The target is a gene transfer agent family protein from Ancylobacter, possibly a single domain of it, and the binder is a nanobody of 114 residues. Nothing here has been assayed: structures and binding outcomes alike are computed predictions.

Target sequence: MTAMVANPHRGQVSLVAGEATYTLSMSINAMCALEAHLGRPMGAVMTDILAMHGDPSRMSLTLLRAVLWAALRDHHSVDEAKAGEVMGEVGLPSALAGVTQAFTLAFPAKKAGADVRPPAATG

Starting nanobody: QVQLVESGGGLVQAGGSLRLSCAASGSHIWYFLLGWYRQAPGKQRELVAAIHIQPFKAYADSVKGRFTLSRDNAKNTVYLQMNSLKPEDTAVYYCNVMALRPYWGQGTQVTVSS

Structure prediction before any mutation:
């Protein structure tokens, strides 16, 4: 919750690789770029990412790299090749966990403020 | 700290139905992605269905048209209605919440006899 670390209130997640720290978020622009890049709607992409958890046979390296690229682009100047390097540096389980957390935080409800509000306010 | 309690599993004949429940305590599931995963003996755990507060729902291809997710935010509970059950659906079913860290329930056994 400092300026030097990812802020979950802003939908941000940190990935650490040795001394490097990478910030992930799935902003609307990042999600649009990912949809345009993949030619697939975000719902289908999210479903495939969730399917990779706990099932190595569903792991798609090209899909995970594309999603990581999109999640990195608001905070880092990276192309897909660099995203692949980051993926290798942090490891596949960490990359998958990171992009999944970024998706979870991307939707419009504010977690801290929302705990004291009725569910209908987040409809 | 989130605690998840699954219930509703059991033994059922092929073609039958079961309704699984996942009750959350310690946090409201209104703002988190909640999923059901299953693990059959000798197999990896796989996604069955997931739901978010937005109208996003995800289903594995093997269960589409047979399983239906719903949530009751007032009860902090998510339900998985499983219809037209097949022996291949036999597994331990786990509830999962993807918050800032993943939380898993203890699992509930579903056994579908042929």
């Amino acid at each position: 919750m400092t300026a030097m670390v990812a802020n979950p209130h802003r939908g941000q997640v940190s990935l650490v690789a040795g001394e490097a720290t990478y910030t992930l978020s799935m902003s609307i622009n990042a999600m649009c770029a990912l949809e345009a890049h993949l030619g697939r709607p975000m719902g289908a992409v999210m479903t495939d990412i969730l399917a990779m958890h706990g099932d190595p046979s569903r792991m798609s390296l090209t899909l995970l790299r594309a999603v990581l690229w999109a999640a990195l682009r608001d905070h880092h100047s990276v192309d897909e090749a660099k995203a692949g390097e980051v993926m290798g540096e942090v490891g596949l389980p960490s990359a998958l966990a990171g992009v999944t957390q970024a998706f979870t935080l991307a939707f419009p409800a504010k977690k801290a403020g929302a705990d004291v509000r009725p569910p209908a306010a987040t409809g | 700290q989130v605690q998840l309690v699954e219930s509703g599993g059991g033994l059922v004949q092929a073609g039958g139905s079961l309704r699984l429940s996942c009750a959350a305590s310690g946090s409201h599931i209104w703002y988190f992605l909640l999923g059901w995963y299953r693990q059959a003996p000798g197999k990896q755990r796989e996604l069955v269905a997931a739901i978010h507060i937005q109208p996003f729902k995800a289903y594995a291809d093997s269960v589409k048209g047979r399983f239906t997710l719903s949530r009751d935010n007032a009860k902090n509970t998510v339900y998985l209605q499983m219809n037209s059950l097949k022996p291949e659906d036999t597994a331990v079913y786990y509830c999962n919440v993807m918050a800032l860290r993943p939380y898993w329930g203890q699992g509930t056994q579903v056994t579908v006899s042929s």

The site is largely helical. One stretch runs from the target's Met42 to Gly54 and another from Ala97 to Thr104, with a loop following each and a strand bearing Met4 nearby. Numbering is sequential along each chain rather than by an antibody scheme. The starting nanobody is the first working design.

## Design 1

Four changes come together: p.Phe32Trp + p.His52Asn + p.Met98Phe + p.Ala99Asn. Phe32 in CDR1 has no steady contact, and His52 in CDR2 rests on the target's Phe107. In CDR3, Met98 lies against the target's His53 and Thr100 and makes a backbone hydrogen bond to Thr104, while Ala99 grazes Gln101.

The set is predicted to boost binding and becomes the working design. The pose shifts, and Phe98 spreads over the target's His53, Ala97, Thr100 and Gln101, while the other new residues touch little. Elsewhere, the binder's Trp30 reaches Arg117 and Pro118, and its Arg45 meets Gly54. A broad ring plausibly suits this helical surface, but no single change can take the credit.

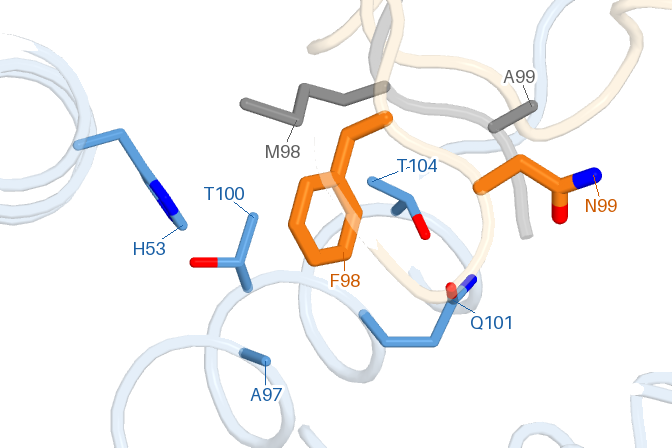
The changes p.Met98Phe + p.Ala99Asn near His53, Ala97, Thr100 and Gln101, with old side chains gray, new ones orange and target residues blue. Each close-up shows one of several predicted models, with close polar atoms joined by dashes; the text goes by what most predictions agree on, which may be fewer bonds.

## Design 2

In CDR2, p.Ala58Val enlarges a residue that only brushes the target's Thr47.

The modelled interface improves, and the change is kept. Val58 settles on the target's Gly43, the binder's Leu47 gains Thr47, and its Phe56 trades Met46 for Phe103. Glycine leaves a shallow hollow on a helix, which a compact hydrophobic group probably fills well.

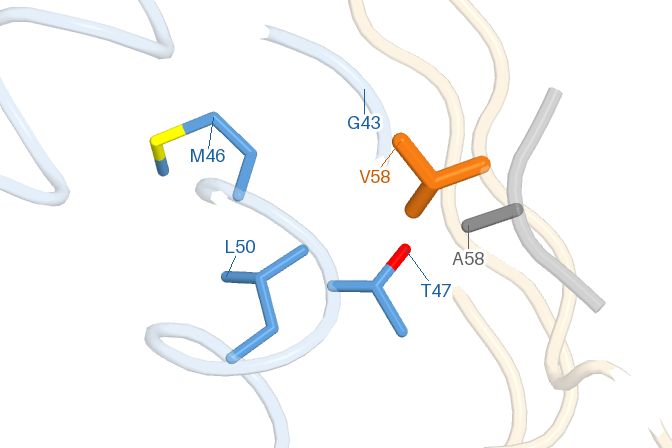
The change p.Ala58Val beside the target's Gly43 and Thr47.

## Design 3

The change p.Phe98Arg replaces the ring covering the target's His53, Ala97, Thr100 and Gln101.

This design falls far behind in the prediction and is set aside. No reliable pose emerges. A flexible, charged side chain is probably costly to bury where the ring lay.

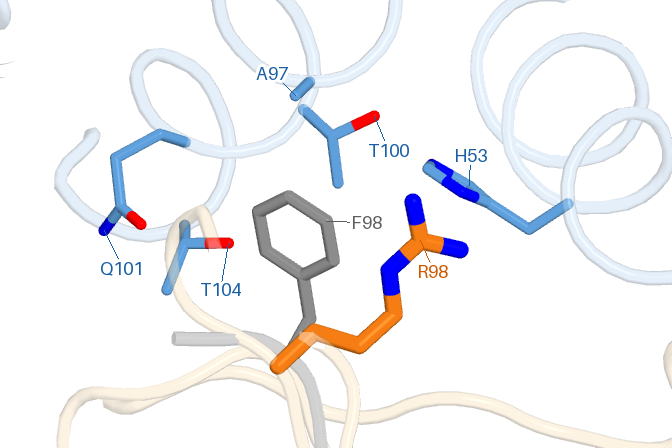
The change p.Phe98Arg, overlaid on the earlier pose, near the target's His53 and Thr100.

## Design 4

In CDR3, p.Leu100Val shortens a residue that touches the target's Met4 and Gln101 and hydrogen-bonds to the latter through its backbone.

Predicted binding diminishes, so leucine stays. Valine keeps the bond and the Met4 contact but no longer packs against Gln101. Its branching next to the backbone may suit this loop poorly, though the contacts do not settle the cause.

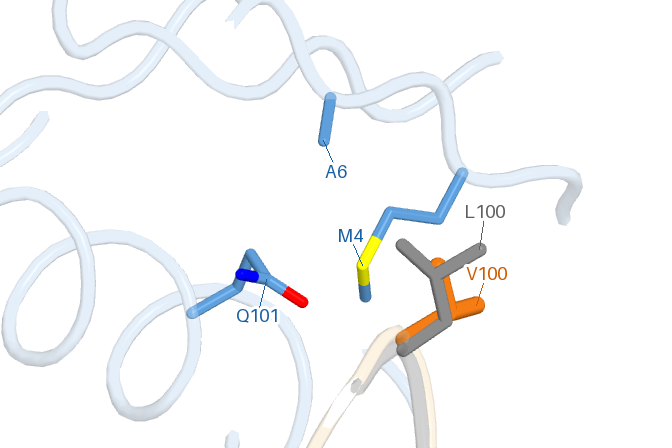
The change p.Leu100Val with the target's Met4, Ala6 and Gln101.

## Design 5

The pair p.Trp32Phe + p.Ala50Ser alters residues in CDR1 and CDR2 that lightly touch the target's Thr104 and Leu50, respectively.

The modelled interface deteriorates sharply, leaving no dependable pose, and neither change is kept. Such faint contacts explain little; either residue might instead support the nanobody's own loops.

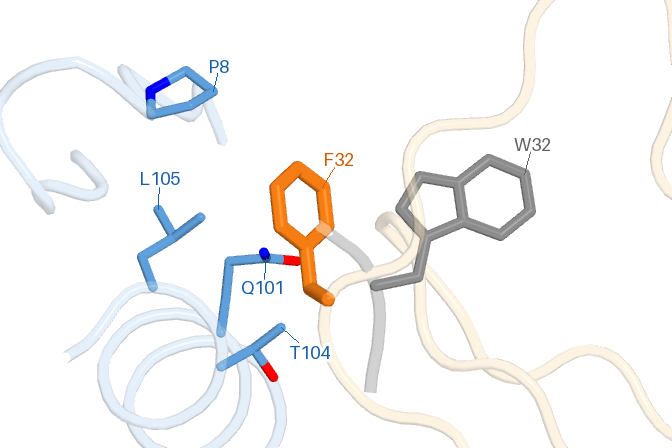
The change p.Trp32Phe, overlaid on the earlier pose, near the target's Thr104 and Leu105.

## Design 6

With p.Asn52Glu, an acid replaces the CDR2 amide that now hydrogen-bonds to the backbone of the target's Phe103.

Predicted binding drops steeply, with no convincing pose, and Asn52 remains. Asparagine can donate a hydrogen bond to a backbone carbonyl. Glutamate is longer and, when charged, cannot donate, which may account for the loss.

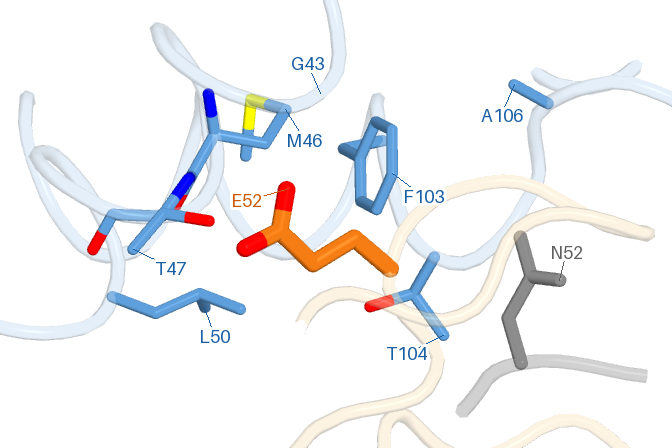
The change p.Asn52Glu, overlaid on the earlier pose, near the target's Phe103 and Thr104.

## Design 7

In CDR1, p.Tyr31Ile exchanges a ring that leans on the target's Pro8 and Leu105.

The prediction is essentially level, and the working design keeps tyrosine. Isoleucine touches the same residues, suggesting that this nonpolar patch needs neither the ring nor its hydroxyl.

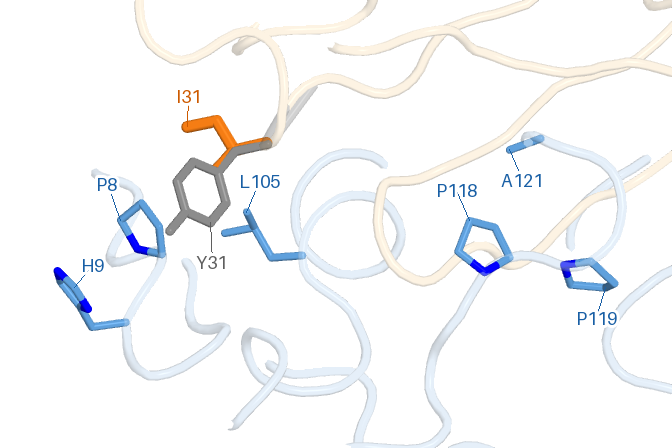
The change p.Tyr31Ile beside the target's Pro8 and Leu105.

## Design 8

The change p.Val58Met lengthens the side chain seated on the target's Gly43.

It comes out behind in the prediction and is dropped. Met58 leaves Gly43 for Met46, Leu50 and Phe103, and the binder's Asn99 gains a hydrogen bond to Gln101. Despite these added contacts, a short side chain seems to fit the hollow better.

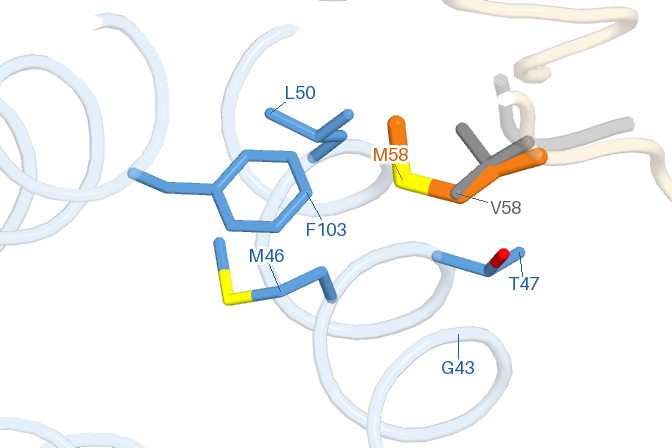
The change p.Val58Met among the target's Gly43, Met46, Leu50 and Phe103.

## Design 9

Two side chains shrink in p.Leu33Ala + p.Phe98Leu. Leu33 in CDR1 bridges the target's Leu50 and Thr104, while Phe98 covers His53, Ala97, Thr100 and Gln101.

The pair is predicted to diminish binding greatly and is discarded. The pose becomes uncertain, probably because the centre of the interface loses hydrophobic bulk, though the two effects cannot be separated.

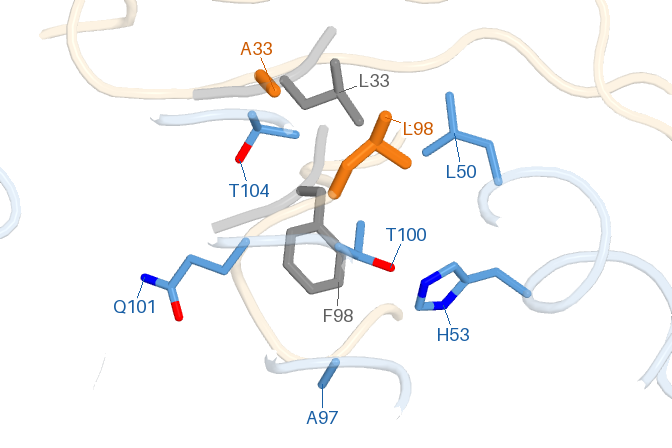
The changes p.Leu33Ala + p.Phe98Leu near the target's Leu50, His53 and Thr104.

## Design 10

This design combines p.Tyr31His + p.Leu33Phe + p.Phe56Thr + p.Tyr59Leu. Tyr31 touches the target's Pro8 and Leu105, and Leu33 its Leu50 and Thr104. In CDR2, Phe56 lies on Gly43 and Phe103, while Tyr59 skims Thr47.

The modelled interface deteriorates badly, with no trustworthy pose, and none is retained. Crowding at position 33 or losing the ring at 56 could each be responsible.

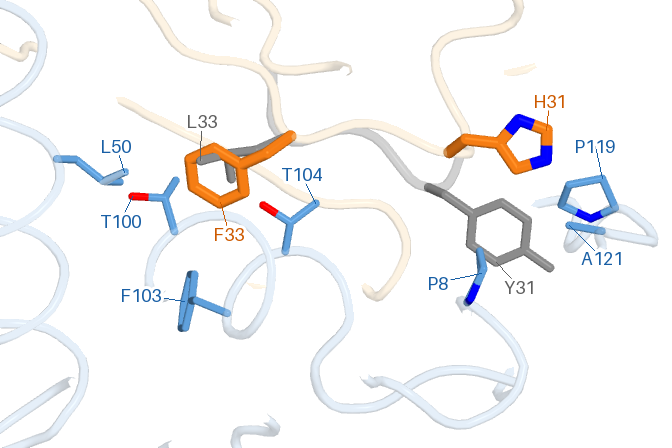
The changes p.Tyr31His + p.Leu33Phe, overlaid on the earlier pose, near the target's Pro8, Leu50 and Thr104.

## Design 11

In p.Tyr31Phe + p.Asn52Leu, the residue on the target's Pro8 and Leu105 loses its hydroxyl, and the one bonded to Phe103 turns nonpolar.

The prediction puts this pair far behind, and it is not adopted. In a shifted pose, Phe31 only grazes the target's Thr104 and Leu105, while Leu52 meets Met46. The binder's Ile53 gains Phe107, but its Trp30, Gln54 and Phe56 lose contacts. Since position 31 tolerates isoleucine, the missing Asn52 bond is the likelier cause.

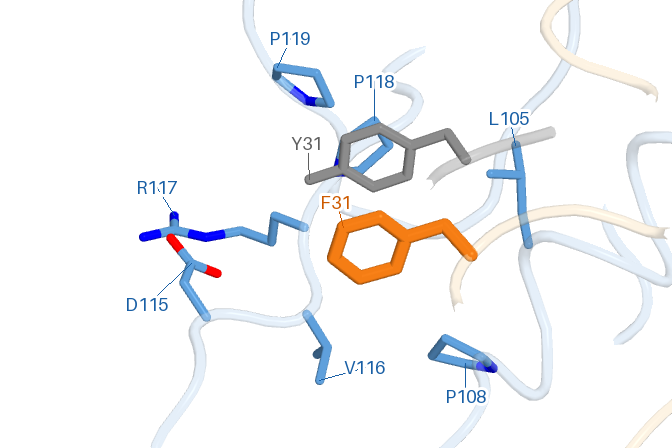
The change p.Tyr31Phe near the target's Leu105 and Pro108.

## Design 12

The change p.Asn52Gln adds a methylene to the amide bonded to the target's Phe103 backbone.

Predicted binding diminishes markedly, and asparagine is retained. Gln52 bonds to the backbone of Thr104 instead, and the pose moves. The binder's Val58 gains Thr47, but its Gln54 leaves Phe107 and its Phe56 leaves Phe103. Reach apparently matters here as well as chemistry.

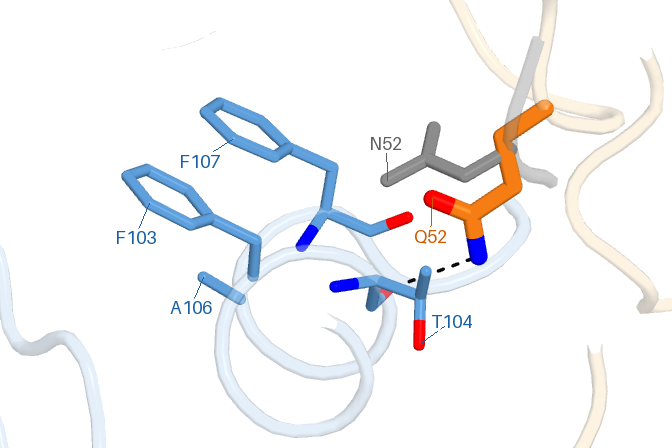
The change p.Asn52Gln beside the target's Phe103, Thr104 and Phe107.

## Design 13

The changes p.His28Gly + p.Leu33Pro + p.Pro55Thr + p.Val58Trp span CDR1 and CDR2. His28 brushes the target's Pro119, Leu33 contacts Leu50 and Thr104, Pro55 has no steady partner, and Val58 sits on Gly43.

This set finishes far behind in the prediction, lacks a credible pose and is abandoned. Proline may distort the backbone at 33, and tryptophan may overfill the hollow at 58, but neither is tested alone.

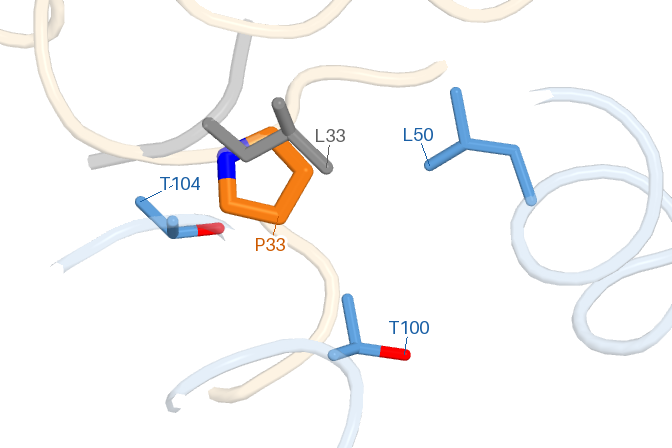
The change p.Leu33Pro near the target's Leu50, Thr100 and Thr104.

## Design 14

With p.Leu100Lys, a charged side chain replaces the leucine touching the target's Met4 and Gln101.

The change is predicted to boost binding and enters the working design. Lys100 gives up both packing contacts but keeps the backbone bond to Gln101. The binder's Asn99 also bonds to Gln101, and its Phe56 gains Met42. Side-chain packing at 100 thus seems dispensable, and the benefit may come from these adjustments elsewhere.

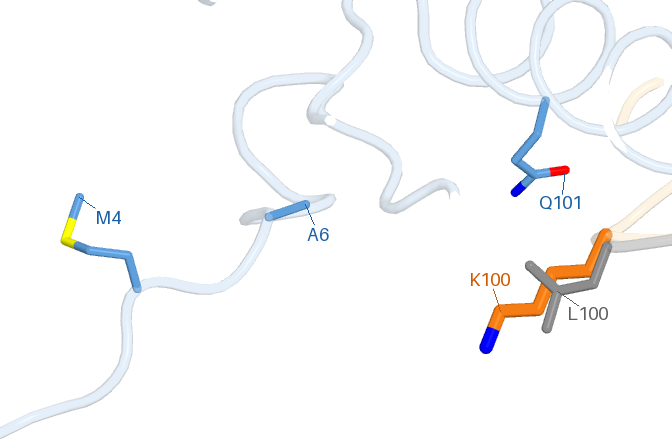
The change p.Leu100Lys with the target's Met4, Ala6 and Gln101.

## Design 15

The pair p.Trp30Lys + p.Lys100Leu removes a CDR1 ring from the target's Pro118 and restores leucine where lysine makes only the backbone bond to Gln101.

The modelled interface improves, and both changes are carried forward. Leu100 regains Met4 and Gln101, Lys30 has no steady partner, and the binder's Asn73 also leaves Pro118. Only p.Trp30Lys separates this sequence from design 2, so lysine at 30 is favored in that background, although the contacts do not show why.

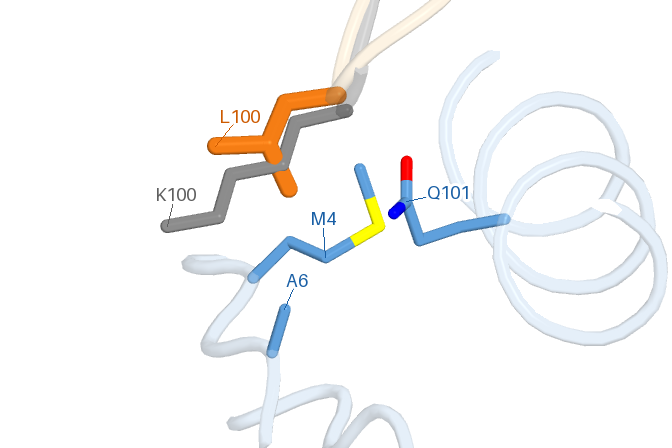
The change p.Lys100Leu with the target's Met4, Ala6 and Gln101.

## Design 16

The change p.Val58Lys puts a long, charged side chain in place of the one resting on the target's Gly43.

Predicted binding diminishes severely, no pose is well defined, and valine stays. Lysine probably shares methionine's excess length and adds a charge that is hard to bury.

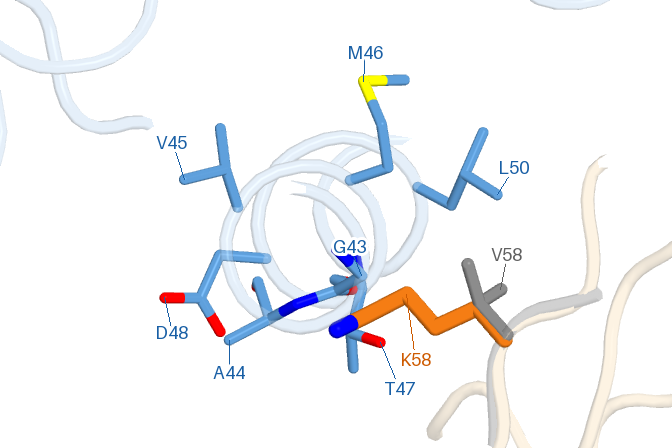
The change p.Val58Lys, overlaid on the earlier pose, near the target's Gly43 and Thr47.

## What the target wants

Design 15 is the best overall, far ahead of the start in the prediction and with a confidently modelled interface. It carries p.Trp30Lys + p.Phe32Trp + p.His52Asn + p.Ala58Val + p.Met98Phe + p.Ala99Asn.

Final sequence: QVQLVESGGGLVQAGGSLRLSCAASGSHIKYWLLGWYRQAPGKQRELVAAINIQPFKVYADSVKGRFTLSRDNAKNTVYLQMNSLKPEDTAVYYCNVFNLRPYWGQGTQVTVSS

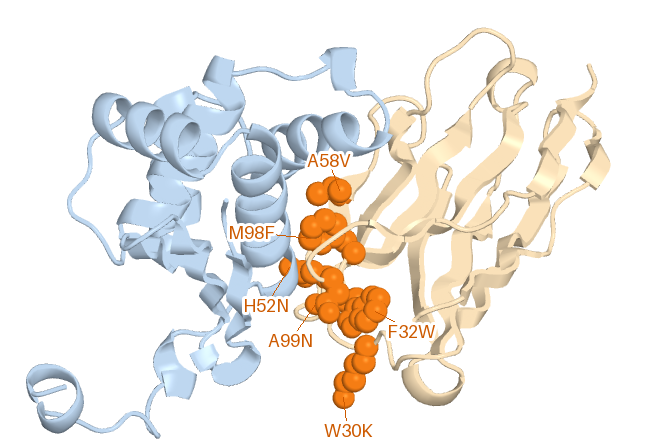
The final complex, with the target pale blue, the binder pale orange and side chains that differ from the start as orange spheres.

The predictions favor a hydrophobic centre: the binder's Leu33 on the target's Leu50, Phe103 and Thr104, Phe56 on Met42, Gly43 and Phe103, compact Val58 on Gly43, and aromatic Phe98 across His53, Ala97, Thr100 and Gln101. The unchanged framework residues Tyr37, Gln44, Arg45 and Leu47 extend this face from the target's Thr47 to Asp55.

Hydrogen bonds surround that centre. The binder's Asn52, Tyr37 and Gln54 reach the target backbone at Phe103, Leu50 and Ala106, respectively, while Asn99 and the backbone of residue 100 hold Gln101.

The periphery is more permissive in the predictions: position 31 accepts isoleucine, 100 takes leucine or lysine more readily than valine, and 30 prefers lysine to tryptophan. They disfavor replacing the short amide at 52, long side chains at 58, and charge at 52, 58 or 98. Replacing Leu33 also looks risky, though it is only ever changed alongside other residues.